The target is dinitrogenase iron-molybdenum cofactor protein from Peptostreptococcaceae.

Target sequence: MKICFPVKEDKGLDSVLYGHFGTAPIFIVCDTETGEFEAVENGHLDPATGKHPEGQCNPVKALNGAVVDVAVVAGIGKGAMMKLGEAGISVYQGNSLLNVKGNLDMIKEGKLILFDINKTCLHHH

Starting nanobody, numbered sequentially along the chain: QVQLQESGGGLVQPGGSLRLSCAASGSISDFYILGWYRQDPGKGRELVALITSRGRTIYAGSVKGRFTISRDNAKNTVYLEMSSLKPEDTAVYYCNALRYTRSGSAETFWGQGTQVTVSS

Here is the predicted structure of the unmutated complex.
Amino acid sequence: MKICFPVKEDKGLDSVLYGHFGTAPIFIVCDTETGEFEAVENGHLDPATGKHPEGQCNPVKALNGAVVDVAVVAGIGKGAMMKLGEAGISVYQGNSLLNVKGNLDMIKEGKLILFDINKTCLHHH
Amino acid sequence: QVQLQESGGGLVQPGGSLRLSCAASGSISDFYILGWYRQDPGKGRELVALITSRGRTIYAGSVKGRFTISRDNAKNTVYLEMSSLKPEDTAVYYCNALRYTRSGSAETFWGQGTQVTVSS
Repeated sequence: MKICFPVKEDKGLDSVLYGHFGTAPIFIVCDTETGEFEAVENGHLDPATGKHPEGQCNPVKALNGAVVDVAVVAGIGKGAMMKLGEAGISVYQGNSLLNVKGNLDMIKEGKLILFDINKTCLHHH
Repeated sequence: QVQLQESGGGLVQPGGSLRLSCAASGSISDFYILGWYRQDPGKGRELVALITSRGRTIYAGSVKGRFTISRDNAKNTVYLEMSSLKPEDTAVYYCNALRYTRSGSAETFWGQGTQVTVSS
């Protein structure tokens, strides 16, 4: 399984989650079968501004040709989440208090849940 | 609405094998994450195995090399092949299915569970 983590800086498994998928400068992609990981630069950002085109949500282009099965995110827009789902990529709610390694361990322990754009803090259980 | 029904549990000796099946009442689409979880009495559920719509898998470290998850989308069924069973594999095993709605809400479906008991 290939798991993608949006990050600001490439520190490998010590990388901290970045708060928004679409504008993350880098993705750490981990292979759970081999234990290997790589850094992938965001393929949809304007290198001069660090932003993607306004009104153009293209999360698959952002992955820059990387094969990804699952994304673990601190935050993501509804359009991006739905487009990832259409591409067969499931989106999990990441724990922003943990690095990539901590989030990877939580997936292996079954402690992460799917990202739910409509869920509010009123759902306490 | 997807309903999940597990089968294939039972009593087996240590070193034995079982095949669990999970039949879905509707289509298991390419967007499902499907999995098996297990639970001892008084404990939380723990992950056993996941399979993606593209057939990629993850296993808990305690079962890797002994258990195999698979999916048959034509039969709307998920399998767990268990071999080299140990007493610590004794648990209720639950099938789990995850998808998004068109509105972006997460939907989670659980089966009712099947008991696996490994004892001499």

Every structure and every effect on binding here is a computed prediction, not a measurement.

Round 1 changes the binder's arginine 99 to isoleucine and alanine 106 to isoleucine. Against the starting design, predicted binding is worse. In the original CDR3 loop, Arg99 only grazes target Leu114, while Ala106 rests against Leu114 and Asp116 and hydrogen-bonds to the latter through its backbone. The variant cannot be placed reliably, and neither substitution can be blamed alone.

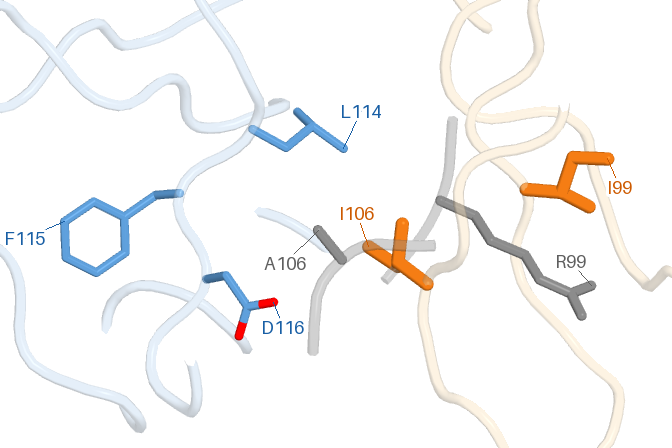
Arginine 99 to isoleucine and alanine 106 to isoleucine, laid onto the earlier pose, with old side chains gray, new ones orange, and target Leu114, Phe115 and Asp116 blue. Here and below, any dashes link polar atoms that lie close in one sampled model; only those that persist from model to model count as bonds in the text.

Round 2 changes tyrosine 32 to asparagine in CDR1 and leucine 98 to glutamate in CDR3. In this binder, the pair boosts predicted binding, giving a new running best. Tyr32 had no stable contact, whereas Asn32 brushes target Ser90. Glu98 keeps leucine's contact with target Leu114, and the binder's framework Leu47 gains one with target Glu109. These small shifts do not reveal which substitution matters.

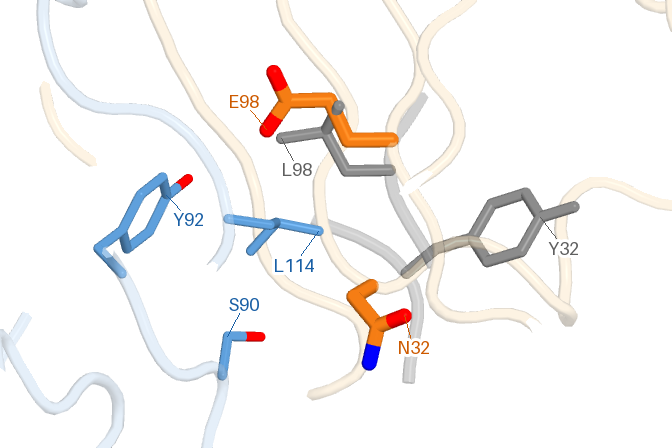
Tyrosine 32 to asparagine and leucine 98 to glutamate, with target Ser90, Tyr92 and Leu114.

Round 3 tries glutamate 98 to arginine and glycine 104 to tyrosine, both in CDR3. From what the model says, they likely diminish binding. Glu98 lay against target Leu114, and Gly104 shared a backbone hydrogen bond with target Ile117. No dependable pose emerges, so either charge reversal or added bulk could be responsible.

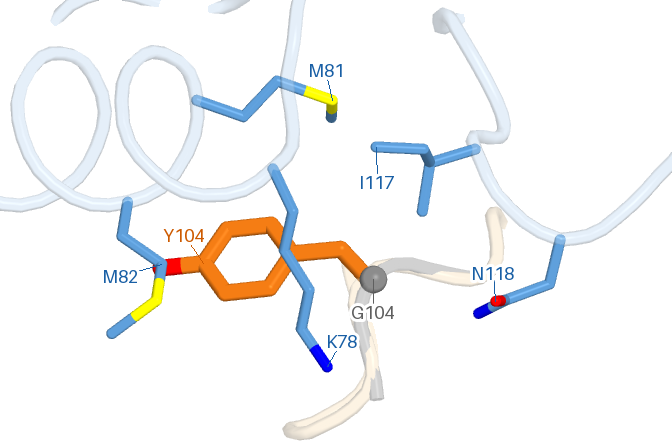
Glycine 104 to tyrosine, with target Lys78, Met81, Met82, Ile117 and Asn118.

Round 4 changes arginine 54 to glutamine in CDR2 and serine 105 to threonine in CDR3. Of the two designs, the running best is the better predicted binder. Arg54 formed a salt bridge with target Asp69 and a hydrogen bond to the Val68 backbone, while Ser105 bonded to target Asn118. The variant's placement is uncertain. Losing the charge pair is a plausible cost, though threonine's extra methyl may also matter.

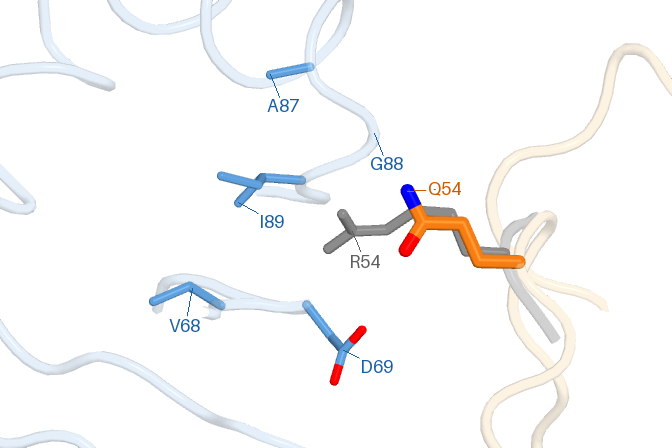
Arginine 54 to glutamine, with target Val68, Asp69 and Gly88.

Round 5 takes glutamate 98 to glutamine. Compared with the running best, the prediction is worse. Glutamine is nearly the same shape but neutral, which suggests that the negative charge matters. Glu98's contact with the nonpolar target Leu114 does not explain why, and the variant offers no trustworthy structure to inspect.

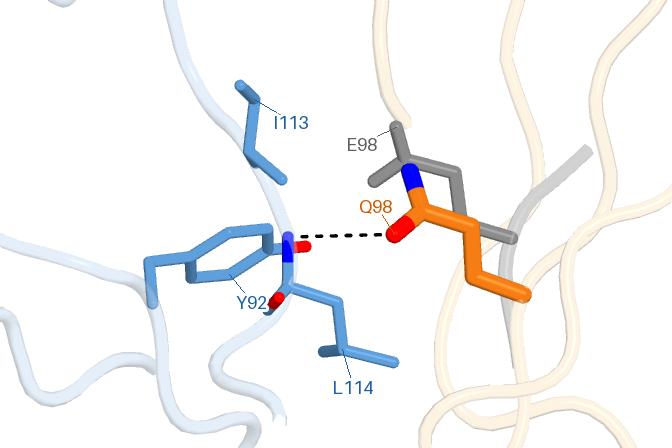
Glutamate 98 to glutamine, with target Tyr92, Ile113 and Leu114.

Round 6 changes threonine 101 to tyrosine in CDR3. In this binder, the substitution sharply reduces predicted binding. Thr101 only skimmed target Met82, yet the variant has no convincing bound arrangement. A large ring might disturb the loop's shape, but the contacts leave the cause open.

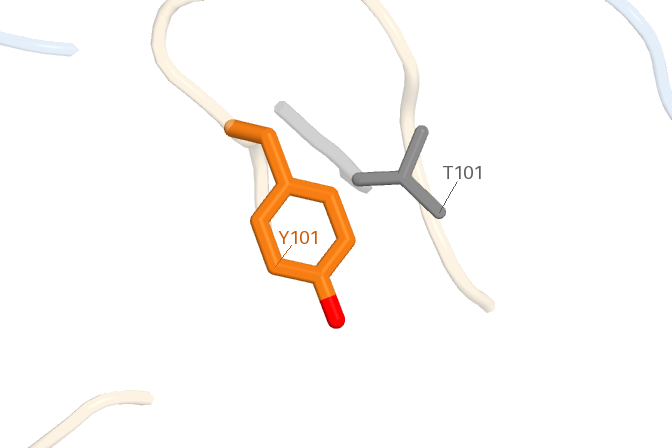
Threonine 101 to tyrosine, with no target residue close enough to draw.

Round 7 pairs serine 103 to aspartate with serine 105 to alanine in CDR3. According to the model, this likely weakens binding. Both serines hydrogen-bonded to target Asn118, Ser103 through its backbone. With the variant's pose unresolved, the missing hydroxyl at 105 and the new charge at 103 are both suspects.

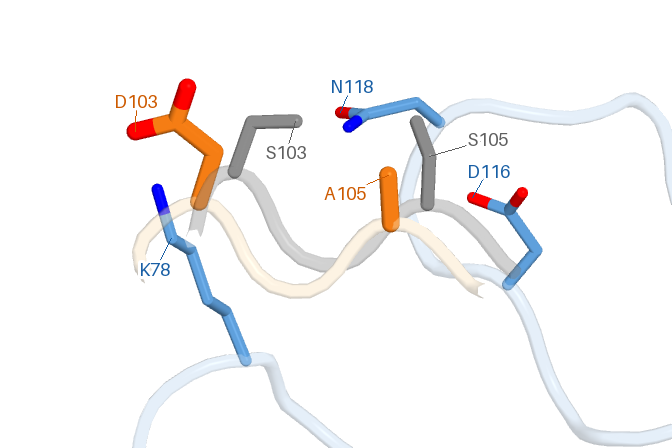
Serine 103 to aspartate and serine 105 to alanine, with target Lys78, Asp116 and Asn118.

Round 8 changes arginine 102 to asparagine in CDR3. Between this variant and the running best, the running best is expected to bind better. Arg102 made only glancing contact with target Met82, and the variant cannot be positioned with confidence, so the contacts do not account for the loss.

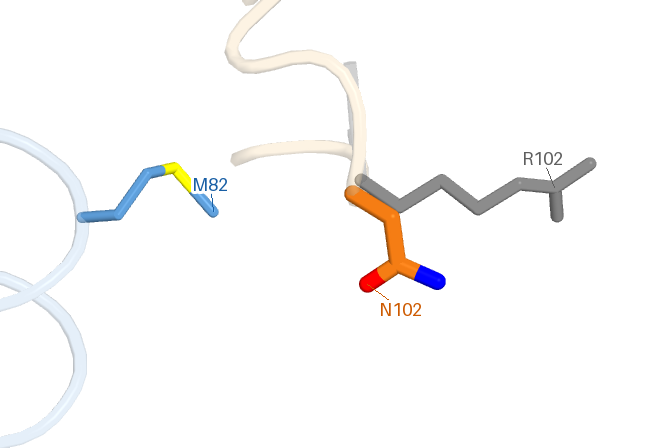
Arginine 102 to asparagine, with target Met82.

Round 9 changes threonine 57 to serine in CDR2 and serine 103 to alanine. Set against the running best, predicted binding is about equal, and neither is kept. Residue 57 still brushes target Met1 and Glu33, though binder Ala106 loses its contact with target Leu114. Ala103 retains the hydrogen bond to target Asn118, which comes from the backbone and needs no hydroxyl.

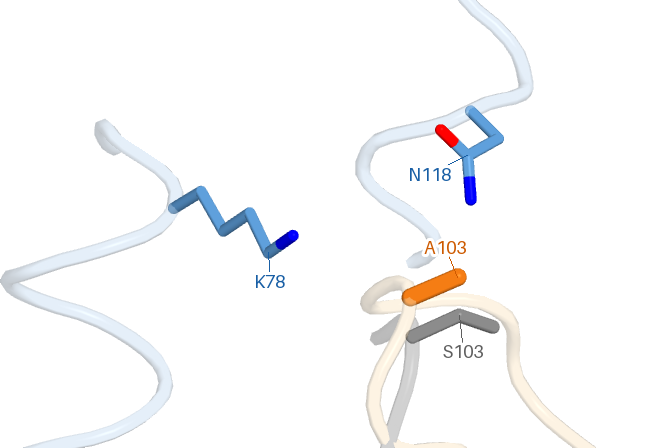
Serine 103 to alanine, with target Lys78 and Asn118.

Round 10 takes isoleucine 58 to leucine in CDR2. Here the substitution improves predicted binding and is carried forward. Ile58 leaned on target Met1, while Leu58 also reaches Thr32 and Lys108. The two side chains are the same size, so moving the branch point probably gives a better fit against the nonpolar parts of this patch.

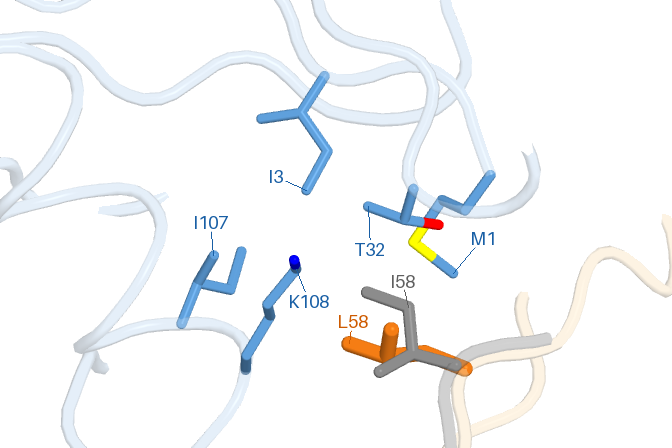
Isoleucine 58 to leucine, with target Met1, Thr32 and Lys108.

Round 11 changes arginine 54 to isoleucine and leucine 58 to phenylalanine. The model says binding is likely much weaker, and it finds no reliable pose. Isoleucine cannot reproduce Arg54's salt bridge to target Asp69 or its hydrogen bond to Val68. Phenylalanine may also crowd the site between target Met1, Thr32 and Lys108, but the effects cannot be separated.

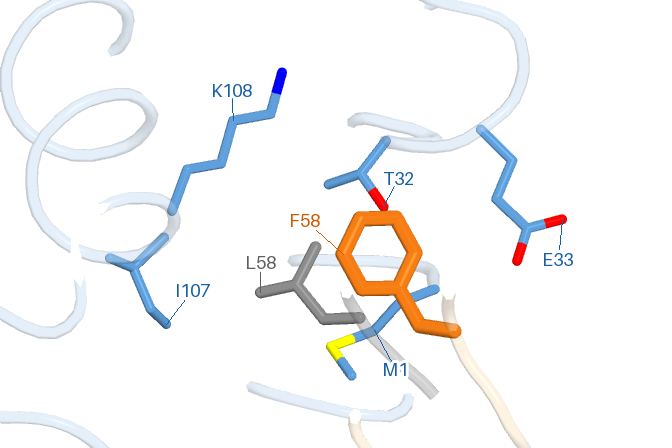
Leucine 58 to phenylalanine, with target Met1, Thr32 and Lys108.

Round 12 tries leucine 58 to histidine. Of the two, the better predicted binder is the running best. His58 still meets target Met1 and Lys108 and adds a hydrogen bond to the Lys108 backbone, but loses Thr32. Binder Glu98 and Tyr100 also gain hydrogen bonds, to target Tyr92 and Phe115 respectively. Leucine's nonpolar fit seems to be worth more than these additions.

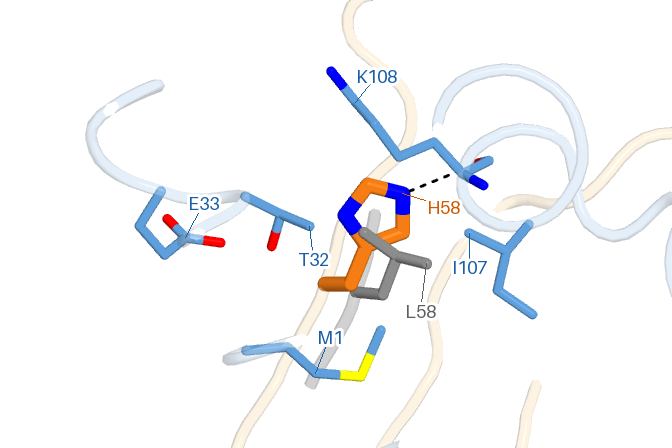
Leucine 58 to histidine, with target Met1, Thr32 and Lys108.

Round 13 changes serine 53 to asparagine in CDR2. Relative to the running best, the prediction is roughly level, so serine stays. Either residue just grazes target Gly88. Binder Asn32 loses a backbone hydrogen bond to target Ser90, and binder Lys64 a salt bridge with target Glu33, at no evident net cost.

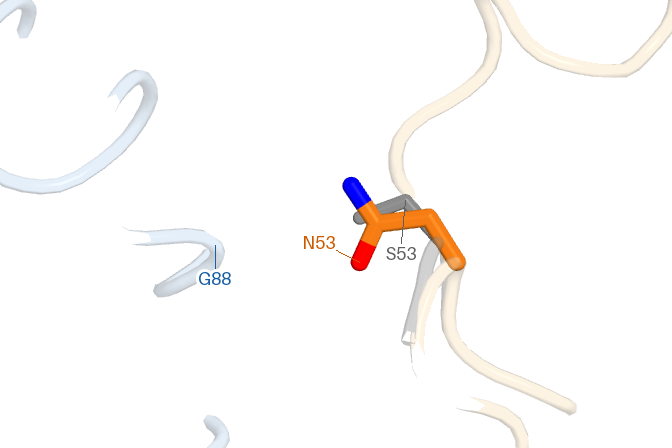
Serine 53 to asparagine, with target Gly88.

Round 14 takes tyrosine 100 to isoleucine in CDR3. In this binder, it strengthens predicted binding and joins the running best. Tyr100 pressed against target Met81 and Leu114 and hydrogen-bonded to the Val91 backbone, whereas Ile100 keeps only Leu114. A compact hydrophobic side chain may sit more easily on this greasy surface, although the contacts alone do not explain the gain.

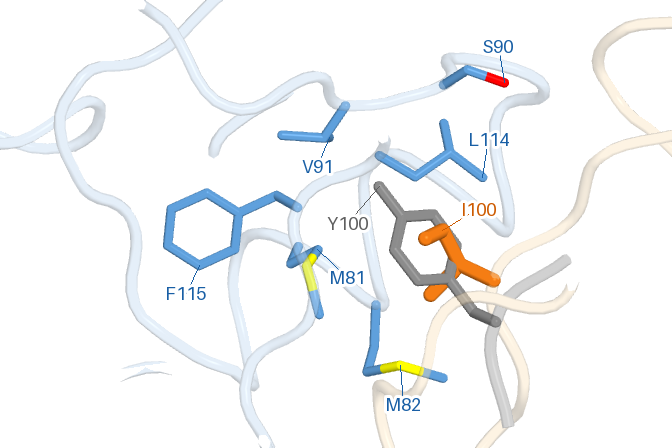
Tyrosine 100 to isoleucine, with target Met81, Val91 and Leu114.

Round 15 changes threonine 52 to serine in CDR2 and alanine 106 to proline. From what the model says, the pair likely enhances binding, and both are kept. Thr52 touched target Met1 and Asp69. Ser52 gives up Met1 and adds a hydrogen bond to Asp69. Pro106 stays against target Leu114 and Asp116 without alanine's backbone hydrogen bond, and its ring may stiffen the loop.

Elsewhere, binder Asn32 and Ser53 gain hydrogen bonds to the target backbone at Gly85 and Gly88, and binder Ile33 meets target Met1. Binder Ser103 and Gly104 lose their backbone bonds to target Asn118 and Ile117. The grip appears to shift toward CDR1 and CDR2, with neither substitution earning sole credit.

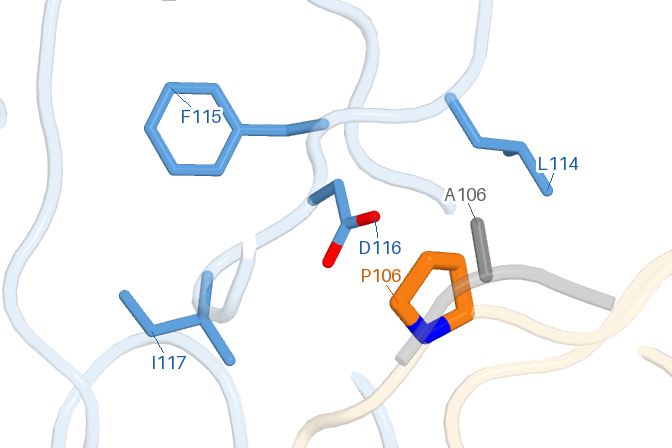
Alanine 106 to proline, with target Leu114, Phe115, Asp116 and Ile117.

Round 16 tries proline 106 to threonine. Of the two designs, the running best has the stronger computed binding. Thr106 holds on to target Leu114 but not Asp116, and binder Asn32 loses a hydrogen bond to the backbone of target Gly88. Proline's compact ring may suit this spot better than a branched, polar side chain.

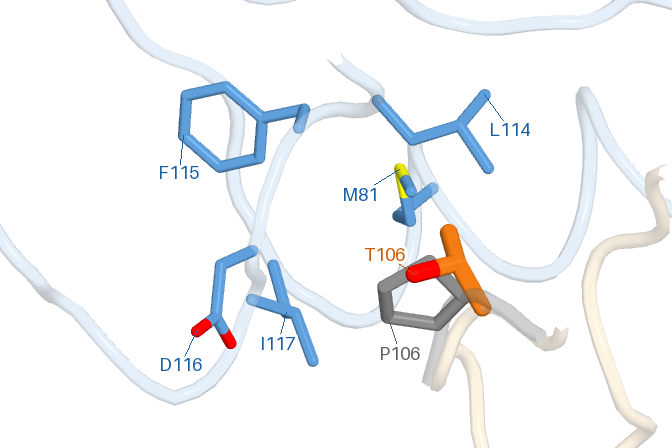
Proline 106 to threonine, with target Met81, Leu114 and Asp116.

Round 17 changes isoleucine 33 to phenylalanine in CDR1 and proline 106 to aspartate. Against the running best, predicted binding is far worse. The nanobody adopts a different pose: residue 33 moves from target Met1 to Met82, Lys83 and Glu86, while residue 106 leaves target Leu114 and Asp116 to hydrogen-bond with target Asn58. Extra bulk at 33 or repulsion from target Asp116 could disfavor the earlier arrangement.

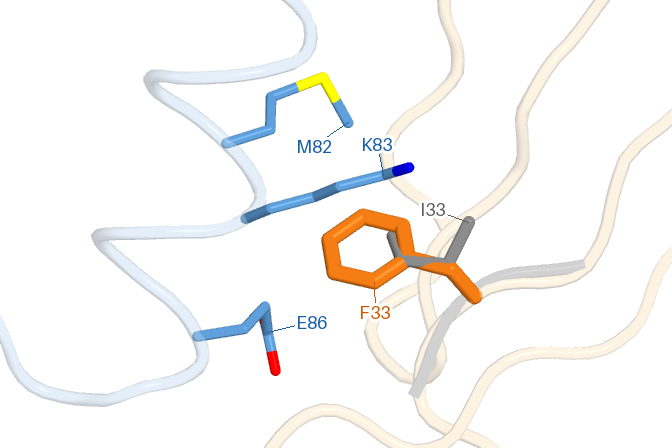
Isoleucine 33 to phenylalanine, with the old binder laid onto the new pose beside target Met82, Lys83 and Glu86.

Round 18 takes serine 103 to asparagine. In this binder, it leaves predicted binding essentially unchanged and is not kept. Both residues merely skim target Lys78 and Met82, consistent with a peripheral position that accepts small, neutral side chains.

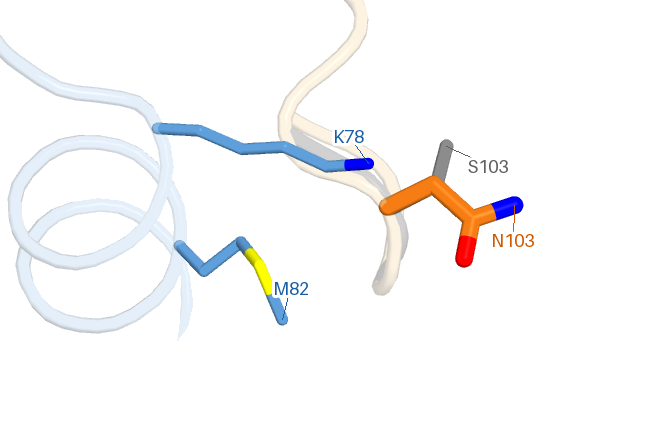
Serine 103 to asparagine, with target Lys78 and Met82.

The best design overall comes from round 15. It carries Asn32, Ser52, Leu58, Glu98, Ile100 and Pro106, has a confidently modelled interface, and is predicted to bind far better than the start.

Final sequence: QVQLQESGGGLVQPGGSLRLSCAASGSISDFNILGWYRQDPGKGRELVALISSRGRTLYAGSVKGRFTISRDNAKNTVYLEMSSLKPEDTAVYYCNAERITRSGSPETFWGQGTQVTVSS

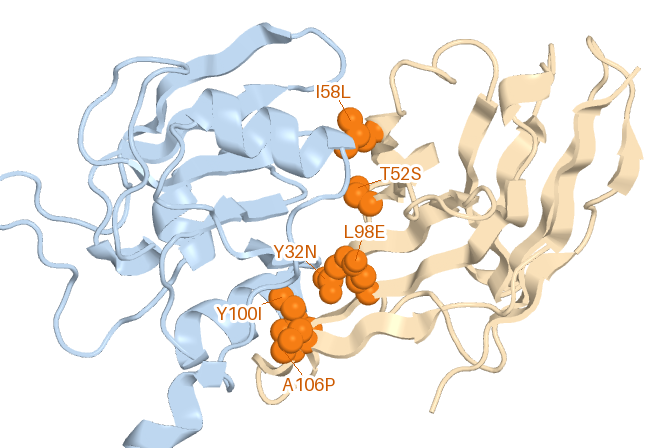
The whole final complex, with the target pale blue, the binder pale orange, and side chains that differ from the start as orange spheres.

For this target, the predictions favor modestly sized nonpolar side chains at the packing sites. Binder Leu58 fits against target Met1, Thr32 and Lys108, with binder Ile33 also covering Met1. In the final model, binder Ile100 lies on target Met81, Gly85 and Val91, and binder Pro106 on target Leu114 and Asp116.

Around those sites, they favor well-placed polar groups. Target Asp69 takes a hydrogen bond from binder Ser52 and a salt bridge from binder Arg56. The binder's Asn32, Ser53 and Arg54 bond to the target backbone between Gly85 and Gly88. An acidic Glu98 on the binder bonds to target Tyr92, and the binder's Ser105 hydroxyl to target Asn118.

In the binder, the predictions argue against neutralizing Glu98, placing histidine at 58 or threonine at 106, and, less certainly because the substitutions came in pairs, replacing Arg54 or Ser105. Every variant that introduces an aromatic ring is predicted to bind less well. Light contact is also no guarantee of freedom: positions 53 and 103 accept asparagine, while 101 and 102 do better as the original threonine and arginine.